User: The target is a toxin from Phyllobacteriaceae: MAHRIRLRPRARADMLDIWKYVAAENERAAEKIIARINDVFLLLASEPEAGRRRSELSEGLRSFPAGSYVVFYEVREKTVDIVRVVSGYRDITGDLMNE

The starting nanobody, numbered sequentially along its chain, is: QVQLQESGGGLVQAGGSLKLSCTASGLTDWIITMGWFRQIARKKREFVASIFYINGVTNYLDSVKGRFIISRDDAKNTLYLQMNSLKPEDTAVYYCAALFNLGPSDDNGYEVYWGQGTQVTVSS

Backbone model:
């Protein structure tokens, strides 16, 4: 049984920010990272528990890497909610989840 | 709704080739990406190959690069996986998957569809 994928508004904004940031230097690299993030979404729809638990940041939160980016998500009934997509080089704190 | 149907699996000797097909039916106008995943017995599904529909960017699992080729025929809404130089470790159930946007004005989600899988068995 597959889950649906829902991007919270901030995660949608994150995706646009990633595109803008990477494409300023290299459009092809931006295309590749967006494609890799979408591949992660497909995996999570089938394997919603594949990501590492991140309860220290927020209850129910999980993370999964997409290259140098990290996908943060929560699992609901039949839906995987994408909470954030952020650079793995960023300091990850609970405040990040509230932005 | 979208339905995905795989075909082309079977038994093949090591070193041989197979071509998998995945036909999408229903409303397919908003495909974001399609890809192939595989499940080796009792393991989690793993990514094999994908194609990003907007610009044709492909990604491959490192262990299949140079042996597997993903392609598509948009007129037939069909995704292919040409599998060459097959090895016993390629034995798995292969699944087609598709990620759909519900239209450019719908920013809130994607629908995901999976086929039922096709068995590939590579004998030594």
């Amino acid at each position: 049984m597959a889950h649906r994928i829902r991007l919270r508004p901030r995660a949608r904004a994150d995706m646009l920010d990633i595109w803008k940031y990477v494409a300023a230097e290299n459009e092809r690299a931006a295309e590749k990272i967006i494609a890799r993030i979408n591949d992660v979404f497909l995996l999570l729809a089938s394997e919603p528990e594949a990501g590492r638990r991140r309860s220290e940041l927020s209850e129910g939160l999980r993370s999964f890497p997409a290259g140098s980016y990290v996908v943060f998500y929560e699992v609901r009934e039949k839906t995987v909610d994408i909470v954030r997509v952020v650079s793995g080089y960023r300091d990850i704190t609970g405040d990040l989840m509230n932005e | 709704q979208v339905q995905l149907q795989e075909s082309g699996g079977g038994l093949v000797q090591a070193g041989g080739s197979l071509k998998l097909s995945c036909t999408a039916s229903g409303l397919t106008d908003w495909i974001i990406t399609m890809g192939w995943f595989r499940q080796i017995a009792r393991k989690k599904r793993e990514f094999v190959a994908s194609i990003f529909y907007i610009n044709g960017v492909t990604n491959y699992l490192d262990s299949v690069k140079g042996r597997f080729i993903i392609s598509r025929d948009d007129a037939k809404n069909t995704l292919y996986l040409q599998m060459n130089s097959l090895k016993p470790e390629d034995t798995a159930v292969y699944y087609c998957a598709a990620l759909f946007n519900l239209g450019p004005s719908d920013d809130n989600g994607y629908e995901v569809y999976w086929g039922q899988g096709t068995q590939v068995t590579v004998s030594s």

Reply: The structures and binding effects discussed here all come from computation, not measurement.

User: The binder's Glu111, in CDR3, only grazes the target's Arg4. Tell me whether Glu111 to Asp leaves binding better or worse than in the starting design.

Reply: Better, by prediction, so this becomes the running best. Asp111 forms a salt bridge with Arg4, and binder Ala97 gains contact with target Leu42. The shorter side chain may fit more comfortably here.

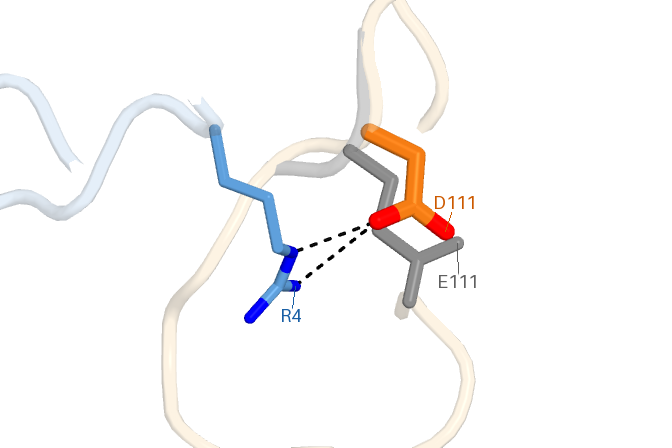
Glu111 to Asp beside target Arg4, with the old side chain gray, the new one orange and target residues blue. In every panel, a dashed line is a polar contact in that particular model; the text goes by what most predictions agree on, which may be fewer bonds.

User: In CDR2, Ser50 hydrogen-bonds to target Asp39, and Val57 rests against target Glu31 and Lys32. Describe how a design with Ser50 to His and Val57 to His binds compared with the running best.

Reply: It is predicted to bind far more weakly and is dropped. No reliable pose emerges. Histidine may be too bulky at position 50, but either mutation could be responsible.

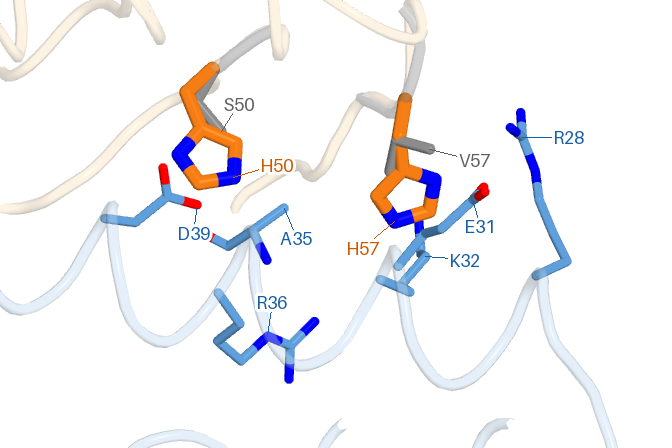
Ser50 to His and Val57 to His, overlaid on the earlier pose near target Glu31, Lys32 and Asp39.

User: Gly109 in CDR3 brushes target Arg4, Ile5 and Arg6. Would Gly109 to Glu strengthen the grip?

Reply: Yes, predicted binding strengthens, and the mutation is kept. Glu109 lies against both arginines and forms a salt bridge with Arg4. An acidic side chain plausibly suits this positively charged strand.

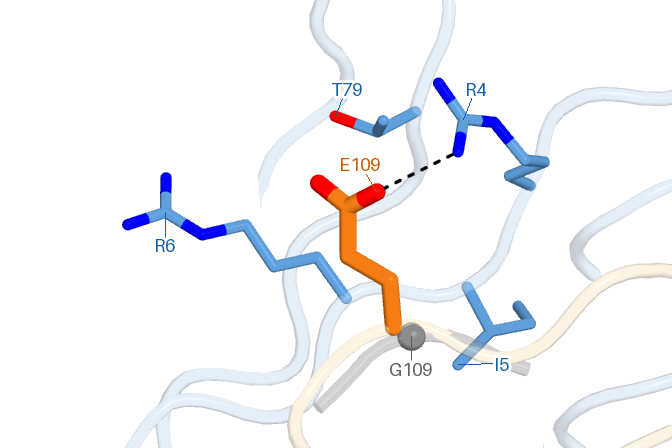
Gly109 to Glu beside target Arg4, Ile5 and Arg6.

User: Next to that glutamate, binder Tyr110 shares a backbone hydrogen bond with target Ile5 and touches Ile5 and Leu7. Is binding gained or reduced with Glu109 to Asp plus Tyr110 to Val?

Reply: Sharply reduced in the prediction, so neither stays. The complex cannot be placed with confidence. Shortening the acid or removing the aromatic ring might loosen the hold on the strand.

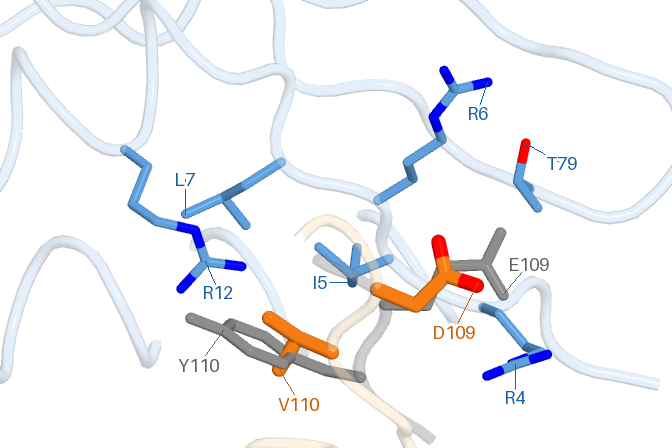
Glu109 to Asp and Tyr110 to Val near target Arg4, Ile5, Arg6 and Leu7.

User: Binder Val57 contacts Glu31 and Lys32 on a target helix. Is the Val57 to Ile design a poorer binder than the running best?

Reply: No, it is modelled as equivalent, and the running best stands. Ile57 touches the same residues, while binder Asn55 gains a hydrogen bond to Glu31. There seems to be room for the extra carbon.

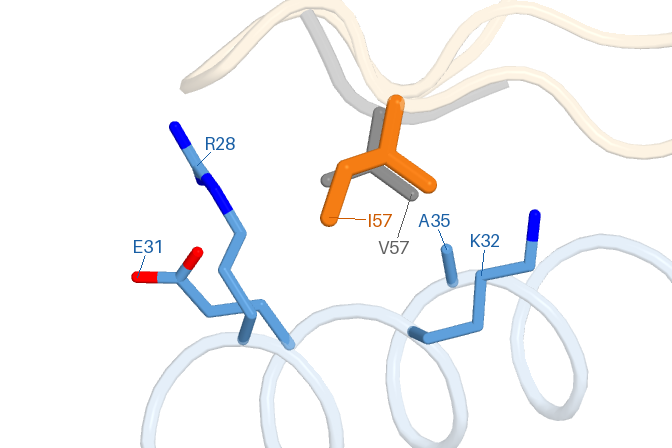
Val57 to Ile beside target Glu31 and Lys32.

User: Leu99 in CDR3 sits against target Asn38 and Leu42, along the helix that Val57 touches. Evaluate the effect of Val57 to Pro with Leu99 to Pro on affinity.

Reply: Predicted affinity falls steeply, and both are discarded. There is no dependable pose to inspect. Proline restricts the backbone and removes its hydrogen-bond donor, so either mutation could distort the binding surface.

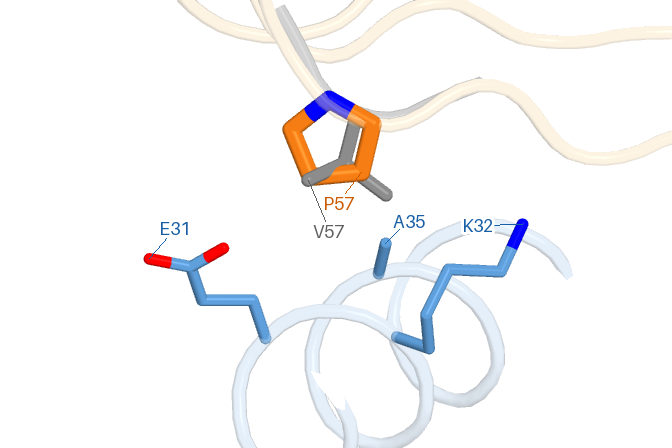
Val57 to Pro, superimposed on the earlier pose near target Glu31, Lys32 and Ala35.

User: Asn108 in CDR3 pairs its backbone with that of target Leu7. Tell me whether Asn108 to Ile makes binding better or worse.

Reply: Neither; predicted binding is about equal, so Asn108 stays. Ile108 keeps the hydrogen bond and reaches target Arg12, while binder Asn55 touches target Glu31. A backbone interaction probably depends little on the side chain.

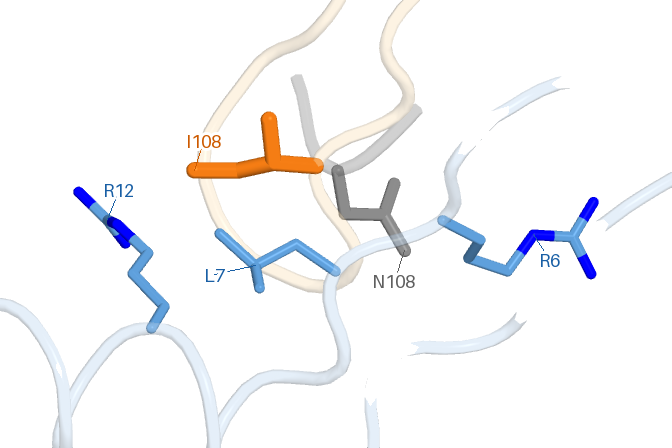
Asn108 to Ile near target Arg6, Leu7 and Arg12.

User: Ile54 in CDR2 has no lasting target contact, while Val57 meets target Glu31 and Lys32. How does a design with Ile54 to Arg and Val57 to Ile compare?

Reply: It is predicted to bind more tightly and becomes the running best. Arg54 forms a salt bridge with Glu31, binder Asn55 hydrogen-bonds to that glutamate, and Ile57 keeps valine's contacts. Since Val57 to Ile alone changes little, the new charge pair is the likelier cause.

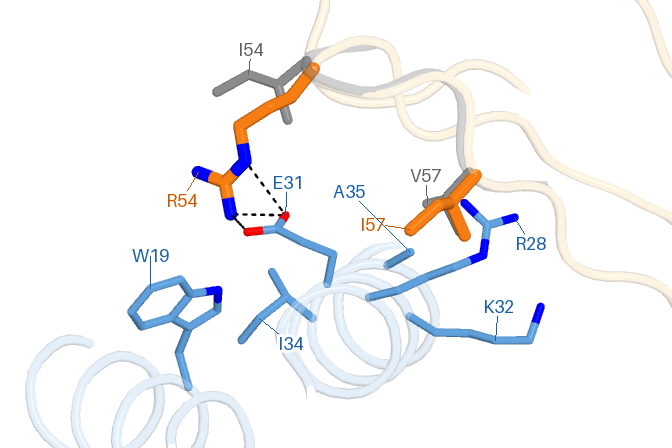
Ile54 to Arg and Val57 to Ile near target Glu31 and Lys32.

User: Ile32 in CDR1 just skims target Asn38, and Phe100 in CDR3 makes no steady contact. Would Ile32 to Val with Phe100 to Val strengthen the grip?

Reply: Yes, computed binding strengthens, and both carry forward. Val32 still only skims Asn38 and Val100 finds no stable partner, so the contacts do not explain the gain.

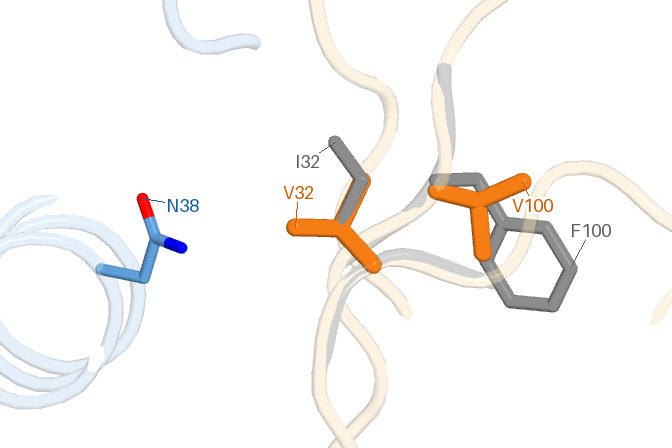
Ile32 to Val and Phe100 to Val, with target Asn38.

User: In CDR3, Asp106 has no regular target partner, while Tyr110 lies on target Ile5 and bonds to its backbone. Is binding gained or reduced with Asp106 to Gly and Tyr110 to Phe?

Reply: Neither; it is essentially unchanged in the prediction, and the pair is not kept. Phe110 preserves the Ile5 interactions and touches target Leu7, while binder Asn108 loses its packing there. The tyrosine hydroxyl appears dispensable.

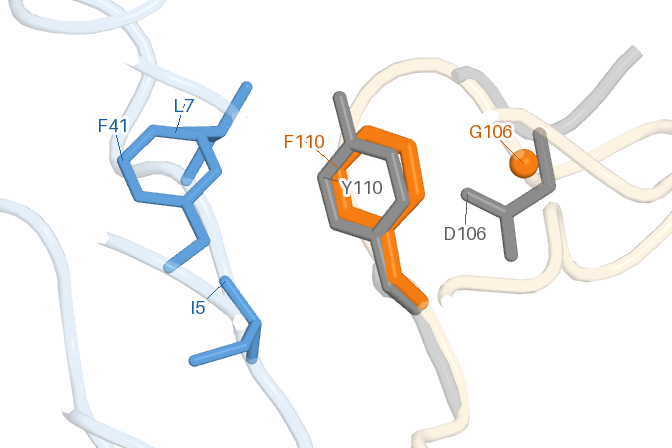
Asp106 to Gly and Tyr110 to Phe, with target Ile5, Leu7 and Phe41.

User: Phe52 in CDR2 covers target Ile34 and Ala35, and Tyr110 still holds target Ile5. Is a design with Phe52 to Tyr and Tyr110 to Phe a poorer binder?

Reply: No, it is predicted to be equivalent, leaving the running best in place. Both rings keep their contacts, and Phe110 adds target Leu7. Binder Val112 picks up target Ala2, while binder Glu109 loses its bridge to target Arg4. Either aromatic ring seems acceptable at these positions.

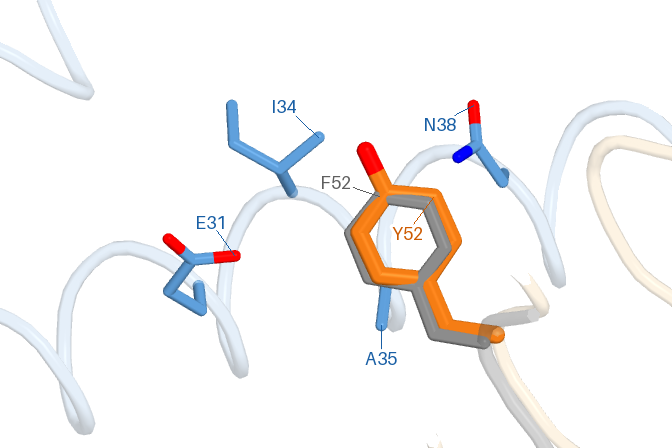
Phe52 to Tyr beside target Ile34 and Ala35.

User: Val112 in CDR3 nestles against target Leu42 and Ala45. Evaluate the effect of Val112 to Ile on affinity.

Reply: Computed affinity decreases greatly, so valine stays. Ile112 keeps both contacts and adds target Ile5, but binder Ala97 loses touch with Leu42. The extra carbon probably overfills a snug space and disturbs the neighboring packing.

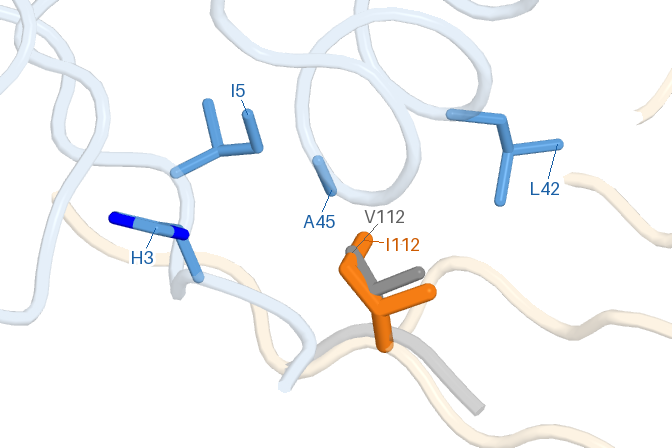
Val112 to Ile among target Ile5, Leu42 and Ala45.

User: In CDR2, Ser50 hydrogen-bonds to target Asp39, and Asn55 to target Glu31. Tell me whether Ser50 to Tyr with Asn55 to Ser leaves binding better or worse.

Reply: Much worse, by prediction, and the design is set aside without a trustworthy pose. Tyrosine may crowd Asp39, or serine may fall short of Glu31; their effects cannot be separated.

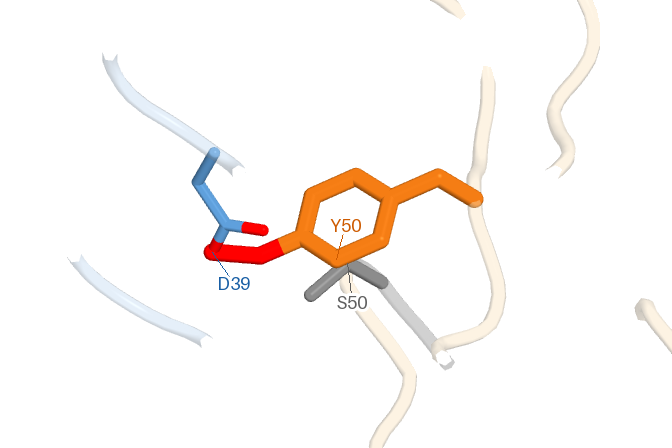
Ser50 to Tyr beside target Asp39.

User: Leu102 in CDR3 leans on target Arg4. Describe how the Leu102 to Asp design binds compared with the running best.

Reply: It is expected to bind about as well, and Leu102 remains. Asp102 forms a salt bridge with Arg4, but binder Glu109 and Asp111 are already nearby, so another acid may be redundant.

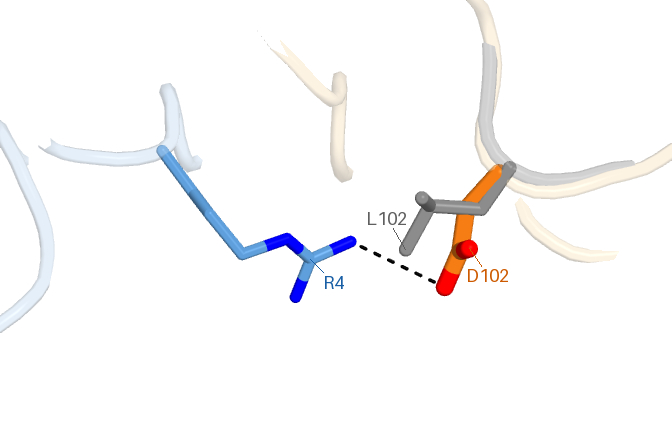
Leu102 to Asp beside target Arg4.

User: Binder Ser50 bonds to target Asp39, and Ile57 now contacts target Arg28, Glu31 and Lys32. Would Ser50 to Asn with Ile57 to Glu strengthen the grip?

Reply: No, the predicted grip weakens greatly, and neither is adopted. No convincing pose is found. Even asparagine may be too large at position 50, or Glu57 may be repelled by Glu31.

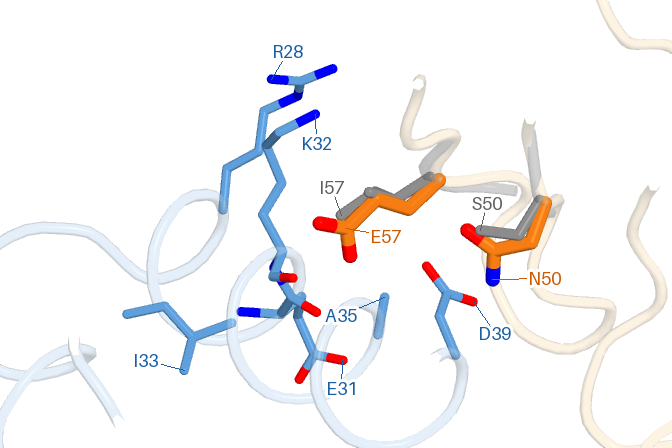
Ser50 to Asn and Ile57 to Glu, placed on the earlier pose near target Arg28, Glu31, Lys32 and Asp39.

User: Binder Asn108 touches target Leu7 and bonds to its backbone. Is binding gained or reduced with Asn108 to Phe?

Reply: Neither; modelled binding holds about level, so Asn108 is retained. Phe108 keeps the backbone bond and rests on target Arg12, while binder Glu109 switches its salt bridge from target Arg4 to Arg6. Again, the backbone seems to matter most here.

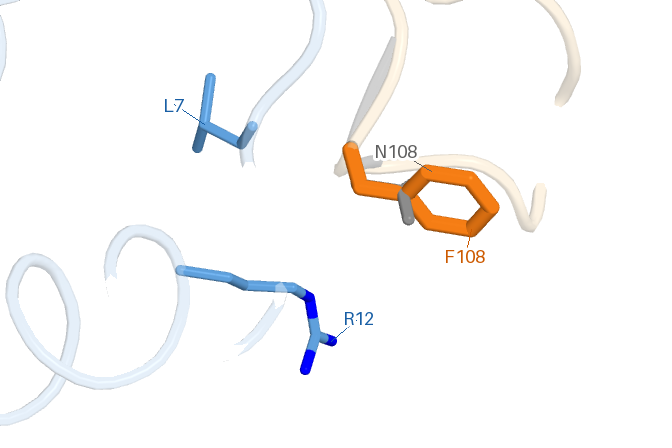
Asn108 to Phe near target Leu7 and Arg12.

User: Binder Asp111 forms a salt bridge with target Arg4. Is the Asp111 to Asn design a poorer binder than the running best?

Reply: No, an equivalent one by prediction, and Asp111 stays. Asn111 hardly reaches Arg4, binder Glu109 gains a bridge to target Arg6, and binder Asn108 loses its packing against target Leu7. The new bridge may compensate, or short length may matter more than charge at position 111.

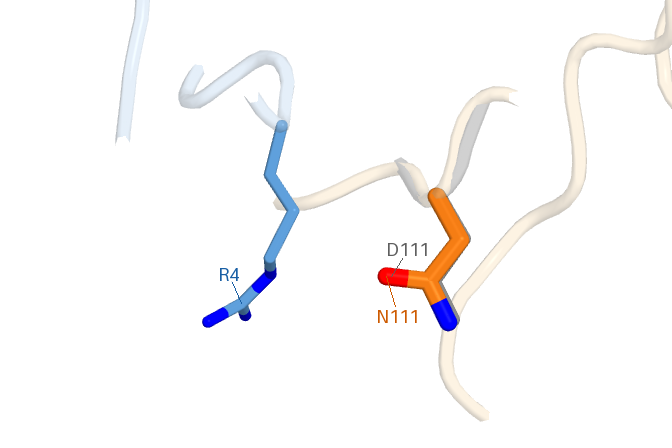
Asp111 to Asn beside target Arg4.

User: Which design is best overall?

Reply: The one carrying Ile32 to Val, Ile54 to Arg, Val57 to Ile, Phe100 to Val, Gly109 to Glu and Glu111 to Asp. It is predicted to bind far better than the start, with a confidently modelled interface.

Its sequence is: QVQLQESGGGLVQAGGSLKLSCTASGLTDWIVTMGWFRQIARKKREFVASIFYRNGITNYLDSVKGRFIISRDDAKNTLYLQMNSLKPEDTAVYYCAALVNLGPSDDNEYDVYWGQGTQVTVSS

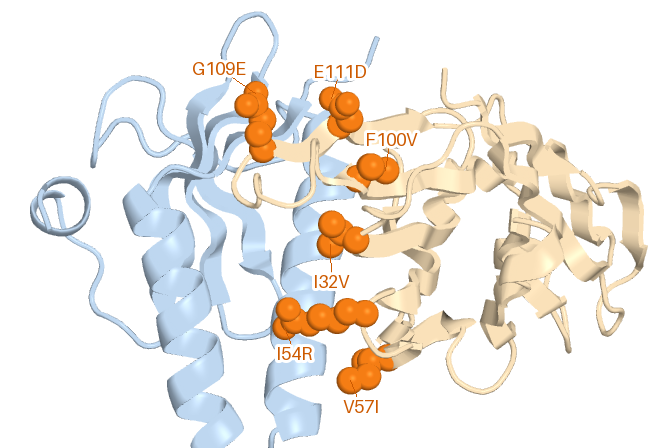
The final complex, with the target pale blue, the binder pale orange and side chains that differ from the start as orange spheres.

User: What does this target want from a binder?

Reply: The predictions favor complementary charges around a closely fitted nonpolar center. Along the target's strand, they favor backbone pairing through binder positions 108 and 110, glutamate at 109 near target Arg4 and Arg6, and a short Asp or Asn at 111. Position 108 tolerates varied side chains, while 110 accepts Tyr or Phe.

Along the target's helix, they favor binder Arg54 and Asn55 facing Glu31, an aromatic ring at 52, Val or Ile at 57, and a small serine at 50 facing Asp39. Binder Phe37, Ala97, Leu99 and Val112 surround target Leu42, and framework residues Lys44, Arg45 and Trp114 meet the target around Ser46 and Glu47. Valines at binder positions 32 and 100 are favored together, for unclear reasons.

The clearest thing to avoid is enlarging Val112 to isoleucine. Larger residues at 50, prolines at 57 and 99, His or Glu at 57, and Asp109 with Val110 also look risky, though each appears only in a paired mutation. Another acid near target Arg4 brings no predicted gain.